Stepwise substitutions in a nanobody against an XRE family regulator

The target is a DNA-binding XRE family transcriptional regulator from Sphingobacterium, possibly a single domain of it: MKIGNTIKGLRKSQGLNQSELSEKAGITQTALSQIEGNKKFPSQNTLEAISAALGVTNAAIYIMSATVDDVPAENRETFKKVYPSLKNMLEELFIS

The starting nanobody, numbered sequentially like the target, is: EVQLVESGGGLVQAGGSLRLSCVASGITISNAGMAWYRQPPGNERDWVATIRIRGTRYADSVKGRFTVSRDNAKNTLYLQMNSLEPEDTATYYCWDIFNDIWGQGTLVTVSS

Predicted starting complex, target first:
Amino acid sequence: MKIGNTIKGLRKSQGLNQSELSEKAGITQTALSQIEGNKKFPSQNTLEAISAALGVTNAAIYIMSATVDDVPAENRETFKKVYPSLKNMLEELFIS
Amino acid sequence: EVQLVESGGGLVQAGGSLRLSCVASGITISNAGMAWYRQPPGNERDWVATIRIRGTRYADSVKGRFTVSRDNAKNTLYLQMNSLEPEDTATYYCWDIFNDIWGQGTLVTVSS
């Protein structure tokens, strides 16, 4: 699971730079950069602030953040084939 | 294999128009959050527009001049660019946001 990739994607999809999102979320730009780079996992309060600033829920970030490594080994080839389309459906359900 | 391939770039005079295409293969993009980015010569990539099922958003610098659309039957994303300015000169990339897939880009040069 790489929530930093999802946070970065949501930020960039709204045309926000790191300074703008970090200010809106009430955190430092350095903290945001580490979170987006998957170098630091945010606290619950920090994730709530980021999610609120992006207009999404924490659940949406978690659900959109699955990677092939989160899947049992026997299902990974199926995951690779279906996940891009599945991810589009999850986006429709969880990202407004 | 999953690919996004942009086309339609070229040389155009200021005030002119171009339509860029981004053809997806190996994935369906009909409901996907997609974006256009551009990279001016010697600069970083700048956001241009985002299209999602519930609407589109545009950078202030392109509002009213650029329009994003998609043709689900052709699995293709479009960027219609009108009233082009020299500052629009860039390599334009399409991006599947949540699958994190980028095209290779198409060059647009706007001469004064």
């Amino acid at each position: 699971m790489k929530i930093g990739n999802t946070i970065k994607g949501l930020r960039k999809s709204q045309g926000l730079n790191q300074s703008e999102l970090s200010e809106k979320a009430g955190i430092t730009q350095t903290a945001l950069s580490q979170i987006e780079g998957n170098k630091k996992f945010p606290s619950q309060n920090t994730l709530e602030a980021i999610s609120a600033a992006l207009g999404v829920t924490n659940a949406a970030i978690y659900i959109m953040s699955a990677t092939v490594d989160d899947v049992p080994a026997e299902n990974r080839e199926t995951f690779k084939k279906v996940y891009p389309s599945l991810k589009n459906m999850l986006e429709e359900l969880f990202i407004s | 294999e999953v690919q996004l391939v942009e086309s339609g770039g070229g040389l155009v005079q200021a005030g002119g128009s171009l339509r860029l295409s981004c053809v997806a293969s190996g994935i369906t993009i009909s409901n996907a959050g997609m974006a256009w980015y551009r990279q001016p010569p010697g600069n970083e990539r700048d956001w241009v527009a985002t299209i999602r099922i519930r609407g589109t958003r545009y950078a202030d610098s392109v509002k009213g001049r650029f329009t994003v659309s998609r043709d689900n039957a052709k699995n293709t994303l479009y960027l219609q660019m009108n009233s082009l300015e020299p500052e629009d000169t860039a390599t334009y990339y399409c991006w599947d946001i949540f699958n994190d897939i980028w095209g290779q880009g198409t060059l647009v040069t706007v001469s004064s």

All structures and outcomes here are computed, and no experiment backs them.

The first step is F98Y in the binder's CDR3. Phe98 rests against the target's Leu10, Met64, Lys87 and Glu91, and its backbone hydrogen-bonds to Lys87. The substitution is predicted to be harmful, and the variant cannot be placed reliably on the target. Tyrosine adds only a hydroxyl, so the partly nonpolar site may lack room or a partner for it. Phe98 stays.

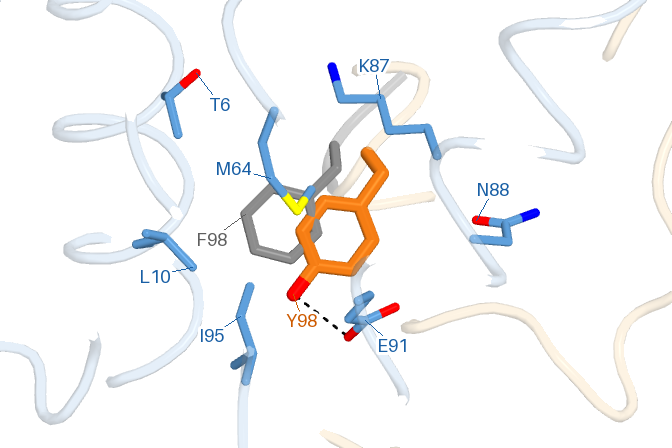
F98Y beside target Leu10, Met64, Lys87 and Glu91, with the old side chain gray, the new one orange and target residues blue. The close-ups each come from a single predicted structure, whose polar contacts are dashed; the description keeps to bonds found in a majority of the models.

Next comes R54K in CDR2, where Arg54 lies against the target's Ser96. This is predicted to be harmless, with no real gain. Lysine touches the same serine and, being also long and positive, probably does the same job. The working design keeps arginine.

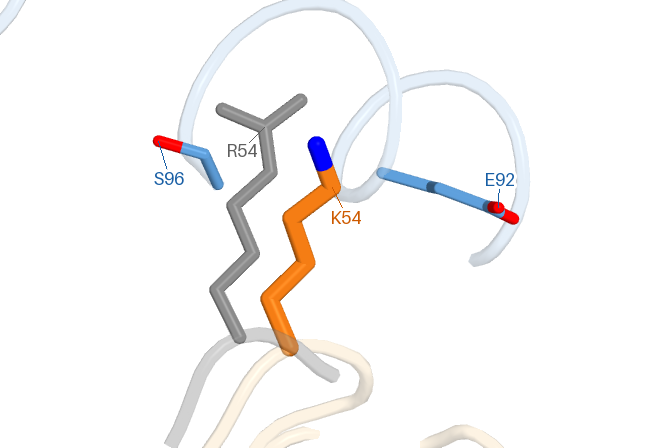
R54K with target Glu92 and Ser96.

R52H and F98R are then tried together. In CDR2, Arg52 forms a salt bridge with the target's Glu91 and hydrogen-bonds to the backbone of its Ser96, while Phe98 occupies the site by target Leu10 and Met64. The pair is predicted to be very harmful and is dropped. No dependable pose emerges. Losing the salt bridge or burying a charge could each be responsible, and this step cannot separate them.

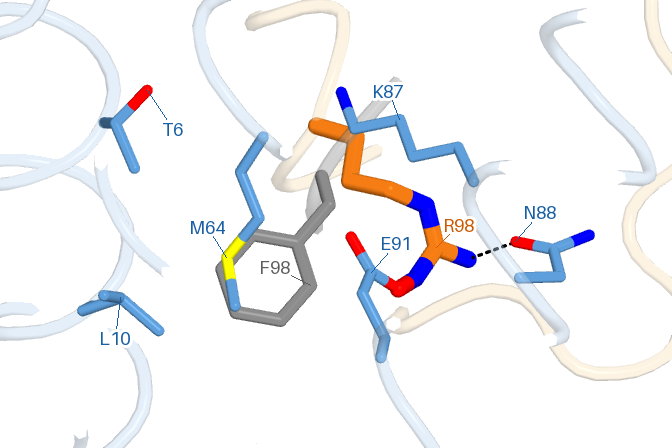
F98R with target Leu10, Met64, Lys87 and Glu91.

R57Y replaces a CDR2 arginine that only grazes the target's Gln14. The predicted effect is neutral. Tyr57 makes no lasting contact, suggesting a peripheral position. Elsewhere, binder Arg54 gains a hydrogen bond to the target's Ser96 backbone and binder Asn99 one to target Asn88, without any net advantage. Arg57 remains.

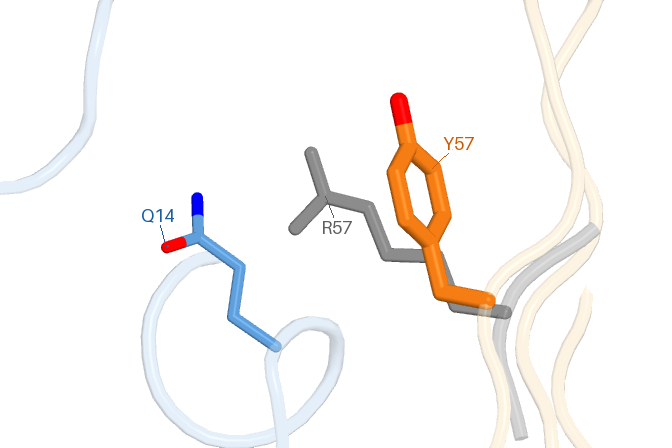
R57Y with target Gln14.

The following step combines R52N and F98D, changing the arginine paired with target Glu91 and the ring beside target Leu10 and Met64. The prediction is that this is severely harmful, and the working design stands. The variant has no trustworthy placement. Asparagine cannot form a salt bridge, and aspartate would bring negative charge near Glu91, though neither effect is isolated.

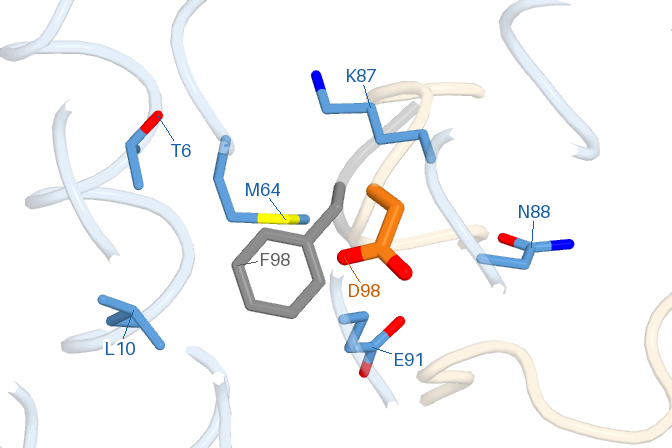
F98D, laid onto the earlier design's pose, with target Leu10, Met64, Lys87 and Glu91.

N31H in CDR1 arrives with G55N in CDR2. Asn31 brushes the target's Glu92, and Gly55 has no consistent contact. Together they are predicted to be helpful, and both enter the working design. His31 lightly touches target Asn88, Asn55 hydrogen-bonds to the backbone of target Ser96, and binder Phe98 now also reaches target Thr6. The new bond to the target's C-terminus is a plausible reason, but neither substitution can be credited alone.

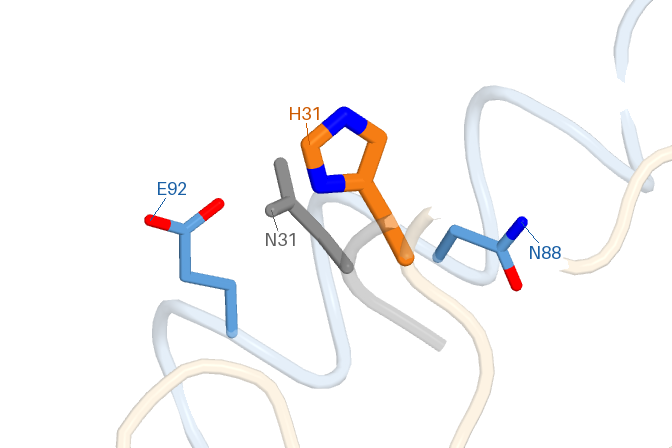
N31H with target Asn88 and Glu92.

I53V shortens a CDR2 side chain that leans on the target's Glu92. This substitution is predicted to be helpful and is carried forward. Valine leans on the same glutamate, so the contacts do not explain the gain.

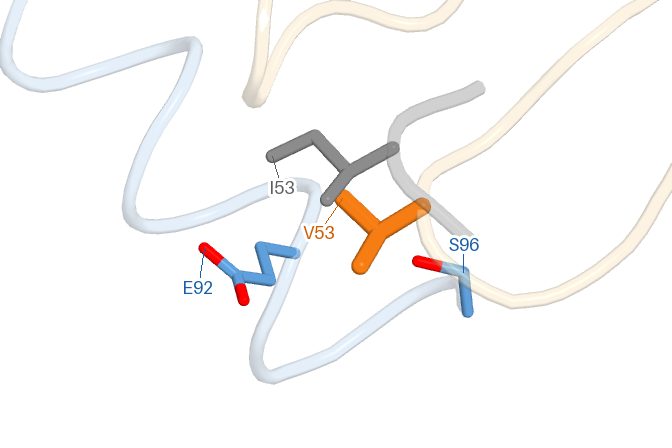
I53V with target Glu92 and Ser96.

R52H is now tried alone. In the working design, Arg52 hydrogen-bonds to the target's Ser13, pairs with its Glu91 and lies against its Ile95. Histidine is predicted to be very harmful and is not kept. The variant finds no convincing pose. A short, mostly uncharged ring probably cannot replace arginine's reach and charge, and this substitution alone could account for the earlier result with F98R.

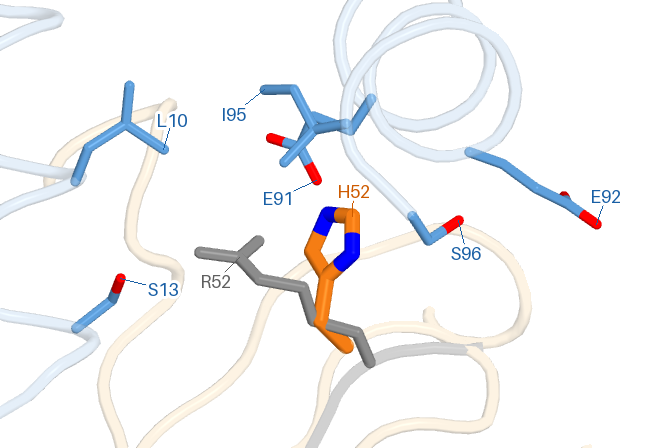
R52H with target Ser13, Glu91 and Ile95.

R54D changes an arginine that by now forms a salt bridge with the target's Glu92. Here the predicted outcome is strongly harmful, so Arg54 stays. Asp54 holds no stable contact. Since lysine was tolerated earlier, the likely problem is reversing the charge beside an acidic stretch of the target.

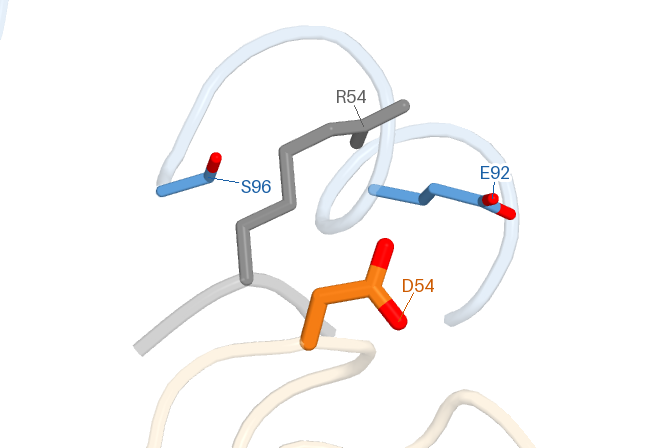
R54D with target Glu92 and Ser96.

F98Y returns on the updated working design, where Phe98 contacts the target's Thr6, Leu10, Met64, Lys87, Glu91 and Ile95 and keeps its backbone bond to Lys87. This time it is predicted to be very harmful, and it is again set aside. No reliable pose results. The ring appears closely enclosed, which may leave little space for a hydroxyl.

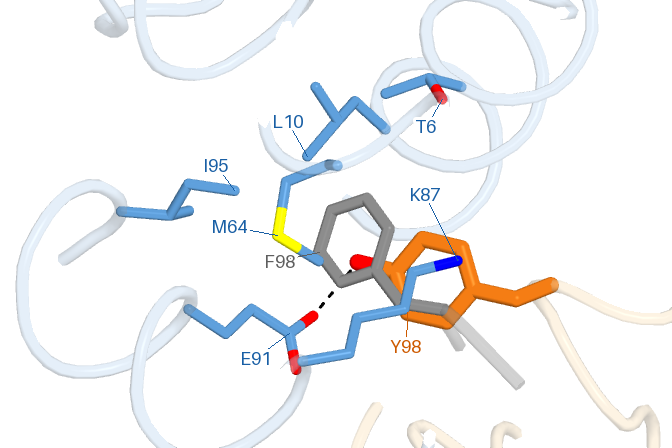
F98Y with target Thr6, Leu10, Met64, Lys87, Glu91 and Ile95.

The next step makes I27F and A32R in CDR1. Both old residues skim the target's Asn88, and Ala32 also skims its Glu91. The pair is predicted to be harmless but no improvement, and is not adopted. Phe27 has no persistent contact, Arg32 settles against Asn88, and binder Phe98 stops packing against target Lys87. The small gains and losses may cancel.

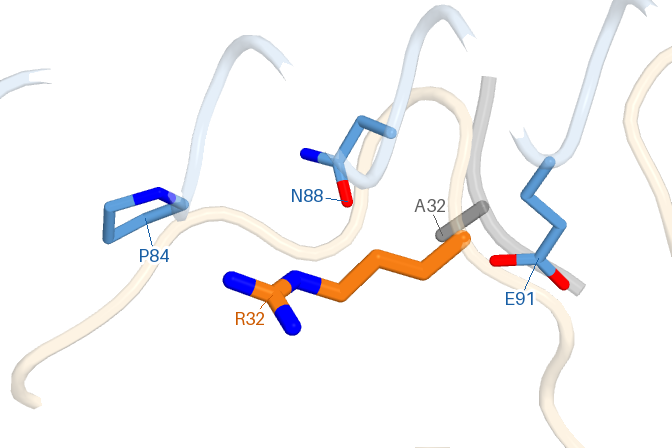
A32R with target Pro84, Asn88 and Glu91.

A32P is paired with R52H. Ala32 is in light contact with target Asn88 and Glu91, and Arg52 engages target Ser13, Glu91 and Ile95. This combination is predicted to be severely harmful and is discarded. Its placement on the target is uncertain. Because R52H did comparable damage alone, the step says little about proline.

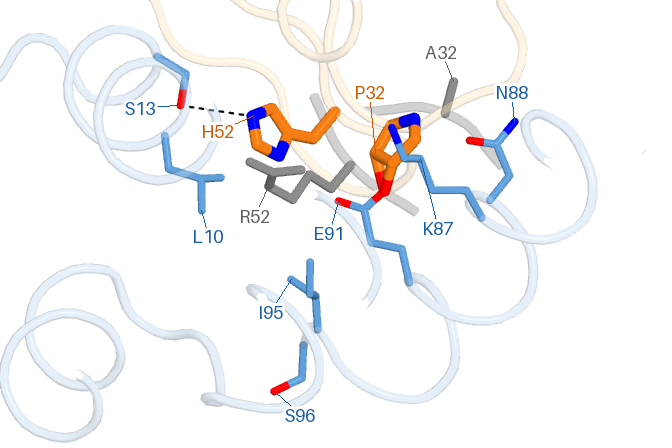
A32P and R52H with target Ser13, Asn88, Glu91 and Ile95.

N55G restores the original glycine, alongside F98R. Asn55 now only brushes the target's Ser96, while Phe98 sits among its Leu10, Met64 and Ile95. The two are predicted to be very harmful, leaving the working design unchanged. No credible pose is found. The starting design docked with Gly55, so the likelier cause is a long, charged arginine in a largely nonpolar site, though that is not tested alone.

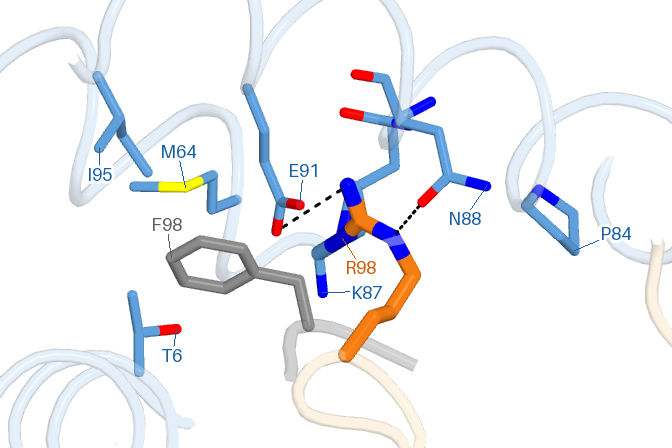
F98R with target Thr6, Met64, Lys87, Glu91 and Ile95.

R52Y and R57V remove the arginine bridging to target Glu91 and the one now resting on target Gln14. The predicted result is strongly harmful, and both arginines are retained. The variant cannot be docked with any certainty. Position 57 accepted tyrosine earlier, so suspicion falls on position 52, where the aromatic ring offers no positive charge.

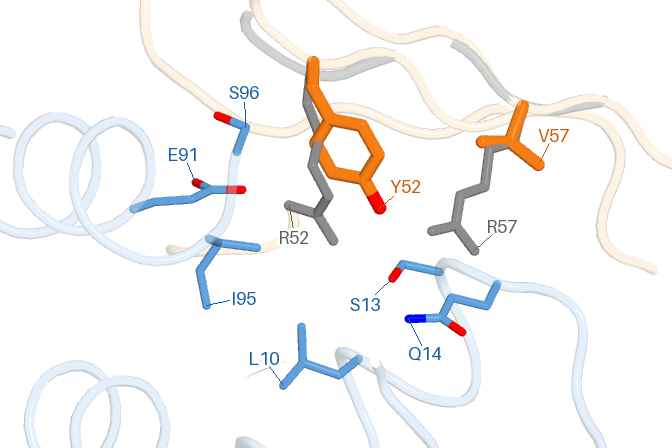
R52Y and R57V, laid onto the earlier design's pose, with target Ser13, Gln14, Glu91 and Ile95.

I97T alters a CDR3 isoleucine that covers the target's Gly9 and Ser13. It is predicted to be very harmful, so isoleucine stays. Threonine keeps the Ser13 contact but loses Gly9. A glycine leaves a flat patch on a helix, which a larger nonpolar side chain probably covers better than a small polar one.

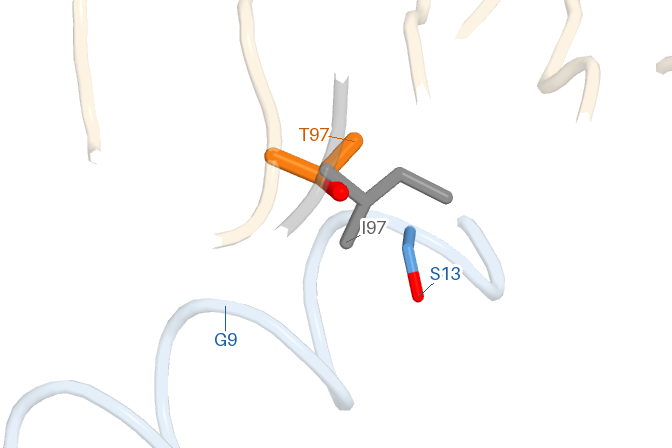
I97T with target Gly9 and Ser13.

I27G and T28S trim neighboring CDR1 residues, each only just touching the target's Asn88. They are predicted to be harmless, with no advantage over the working design, which stays as it is. Gly27 makes no regular contact, and the Ser28 backbone hydrogen-bonds to Asn88. These side chains seem to matter little.

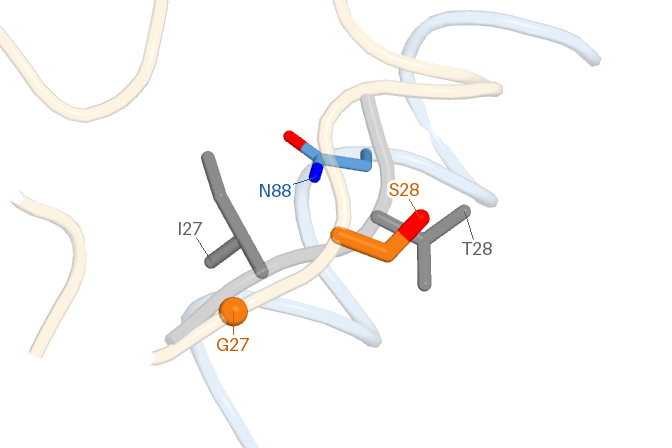
I27G and T28S with target Asn88.

F98A removes the ring that contacts target Thr6, Leu10, Met64, Lys87, Glu91 and Ile95. The substitution is predicted to be helpful and joins the working design. Ala98 keeps the backbone bond to Lys87 and still touches Lys87 and Glu91. Elsewhere, binder Val2 meets target Pro84, binder His31 meets target Met89, and the binder's Gly33 backbone switches its hydrogen bond from target Glu91 to Glu92. Binder Trp47 loses its hydrogen bond and packing with target Ser13. A small side chain may let the nanobody reseat, which suggests that the earlier variants here suffered from added bulk or charge more than from losing phenylalanine.

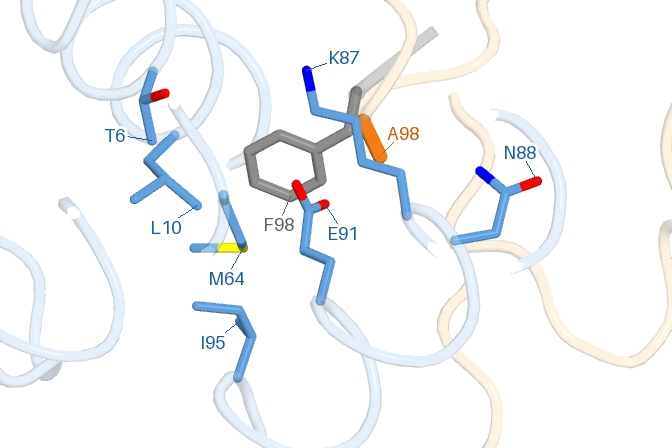
F98A with target Leu10, Met64, Lys87, Glu91 and Ile95.

G33R adds a long side chain in CDR1, where the Gly33 backbone hydrogen-bonds to the target's Glu92. Arginine is predicted to be very harmful and is not carried forward. No well-defined pose remains. Although the nearby glutamates offer opposite charge, the backbone probably approaches too closely to leave room for it.

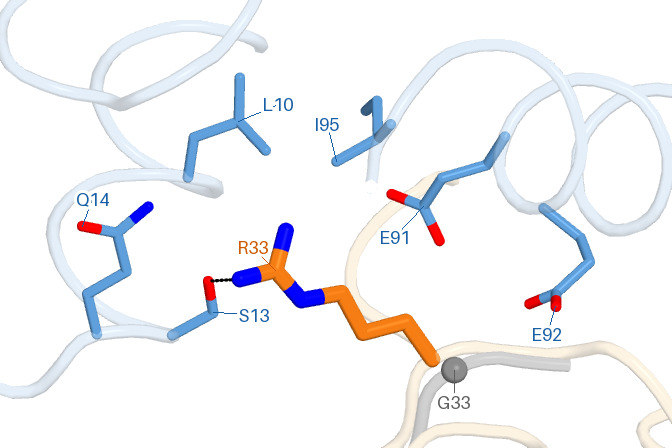
G33R with target Ser13, Glu91, Glu92 and Ile95.

The best design overall carries N31H, I53V, G55N and F98A. It is predicted to be far better than the start, with moderate confidence in its interface. Its sequence is: EVQLVESGGGLVQAGGSLRLSCVASGITISHAGMAWYRQPPGNERDWVATIRVRNTRYADSVKGRFTVSRDNAKNTLYLQMNSLEPEDTATYYCWDIANDIWGQGTLVTVSS

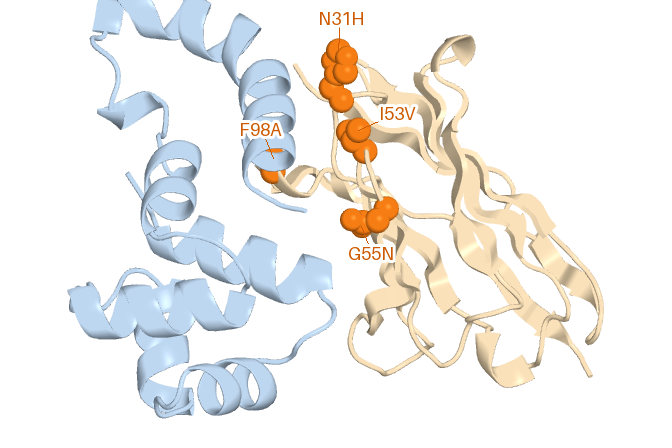
The final complex, with the target pale blue, the binder pale orange and side chains that differ from the start as orange spheres.

The predictions favor a binder that spans two parts of this target, Gly9 to Gly15 and Pro84 to the C-terminus. Against the first, they favor a sizeable nonpolar side chain at binder position 97, with isoleucine preferred to threonine. Binder Tyr37, Trp47, Thr50 and Trp95 also contact this stretch, though none was varied. Against the second, they favor Arg52, which ends up paired with target Glu91 and Glu92, a positive residue at binder position 54, valine at 53 and glycine at 33. His31 and Asn55 are favored as a pair, while binder positions 27, 28 and 57 appear permissive.

At binder position 98, the predictions favor a small nonpolar residue whose backbone bonds to target Lys87. They argue against tyrosine there and, less directly, against charged residues. They also argue against replacing Arg52, placing an acid at 54 near the target's glutamates, or adding a bulky side chain at 33.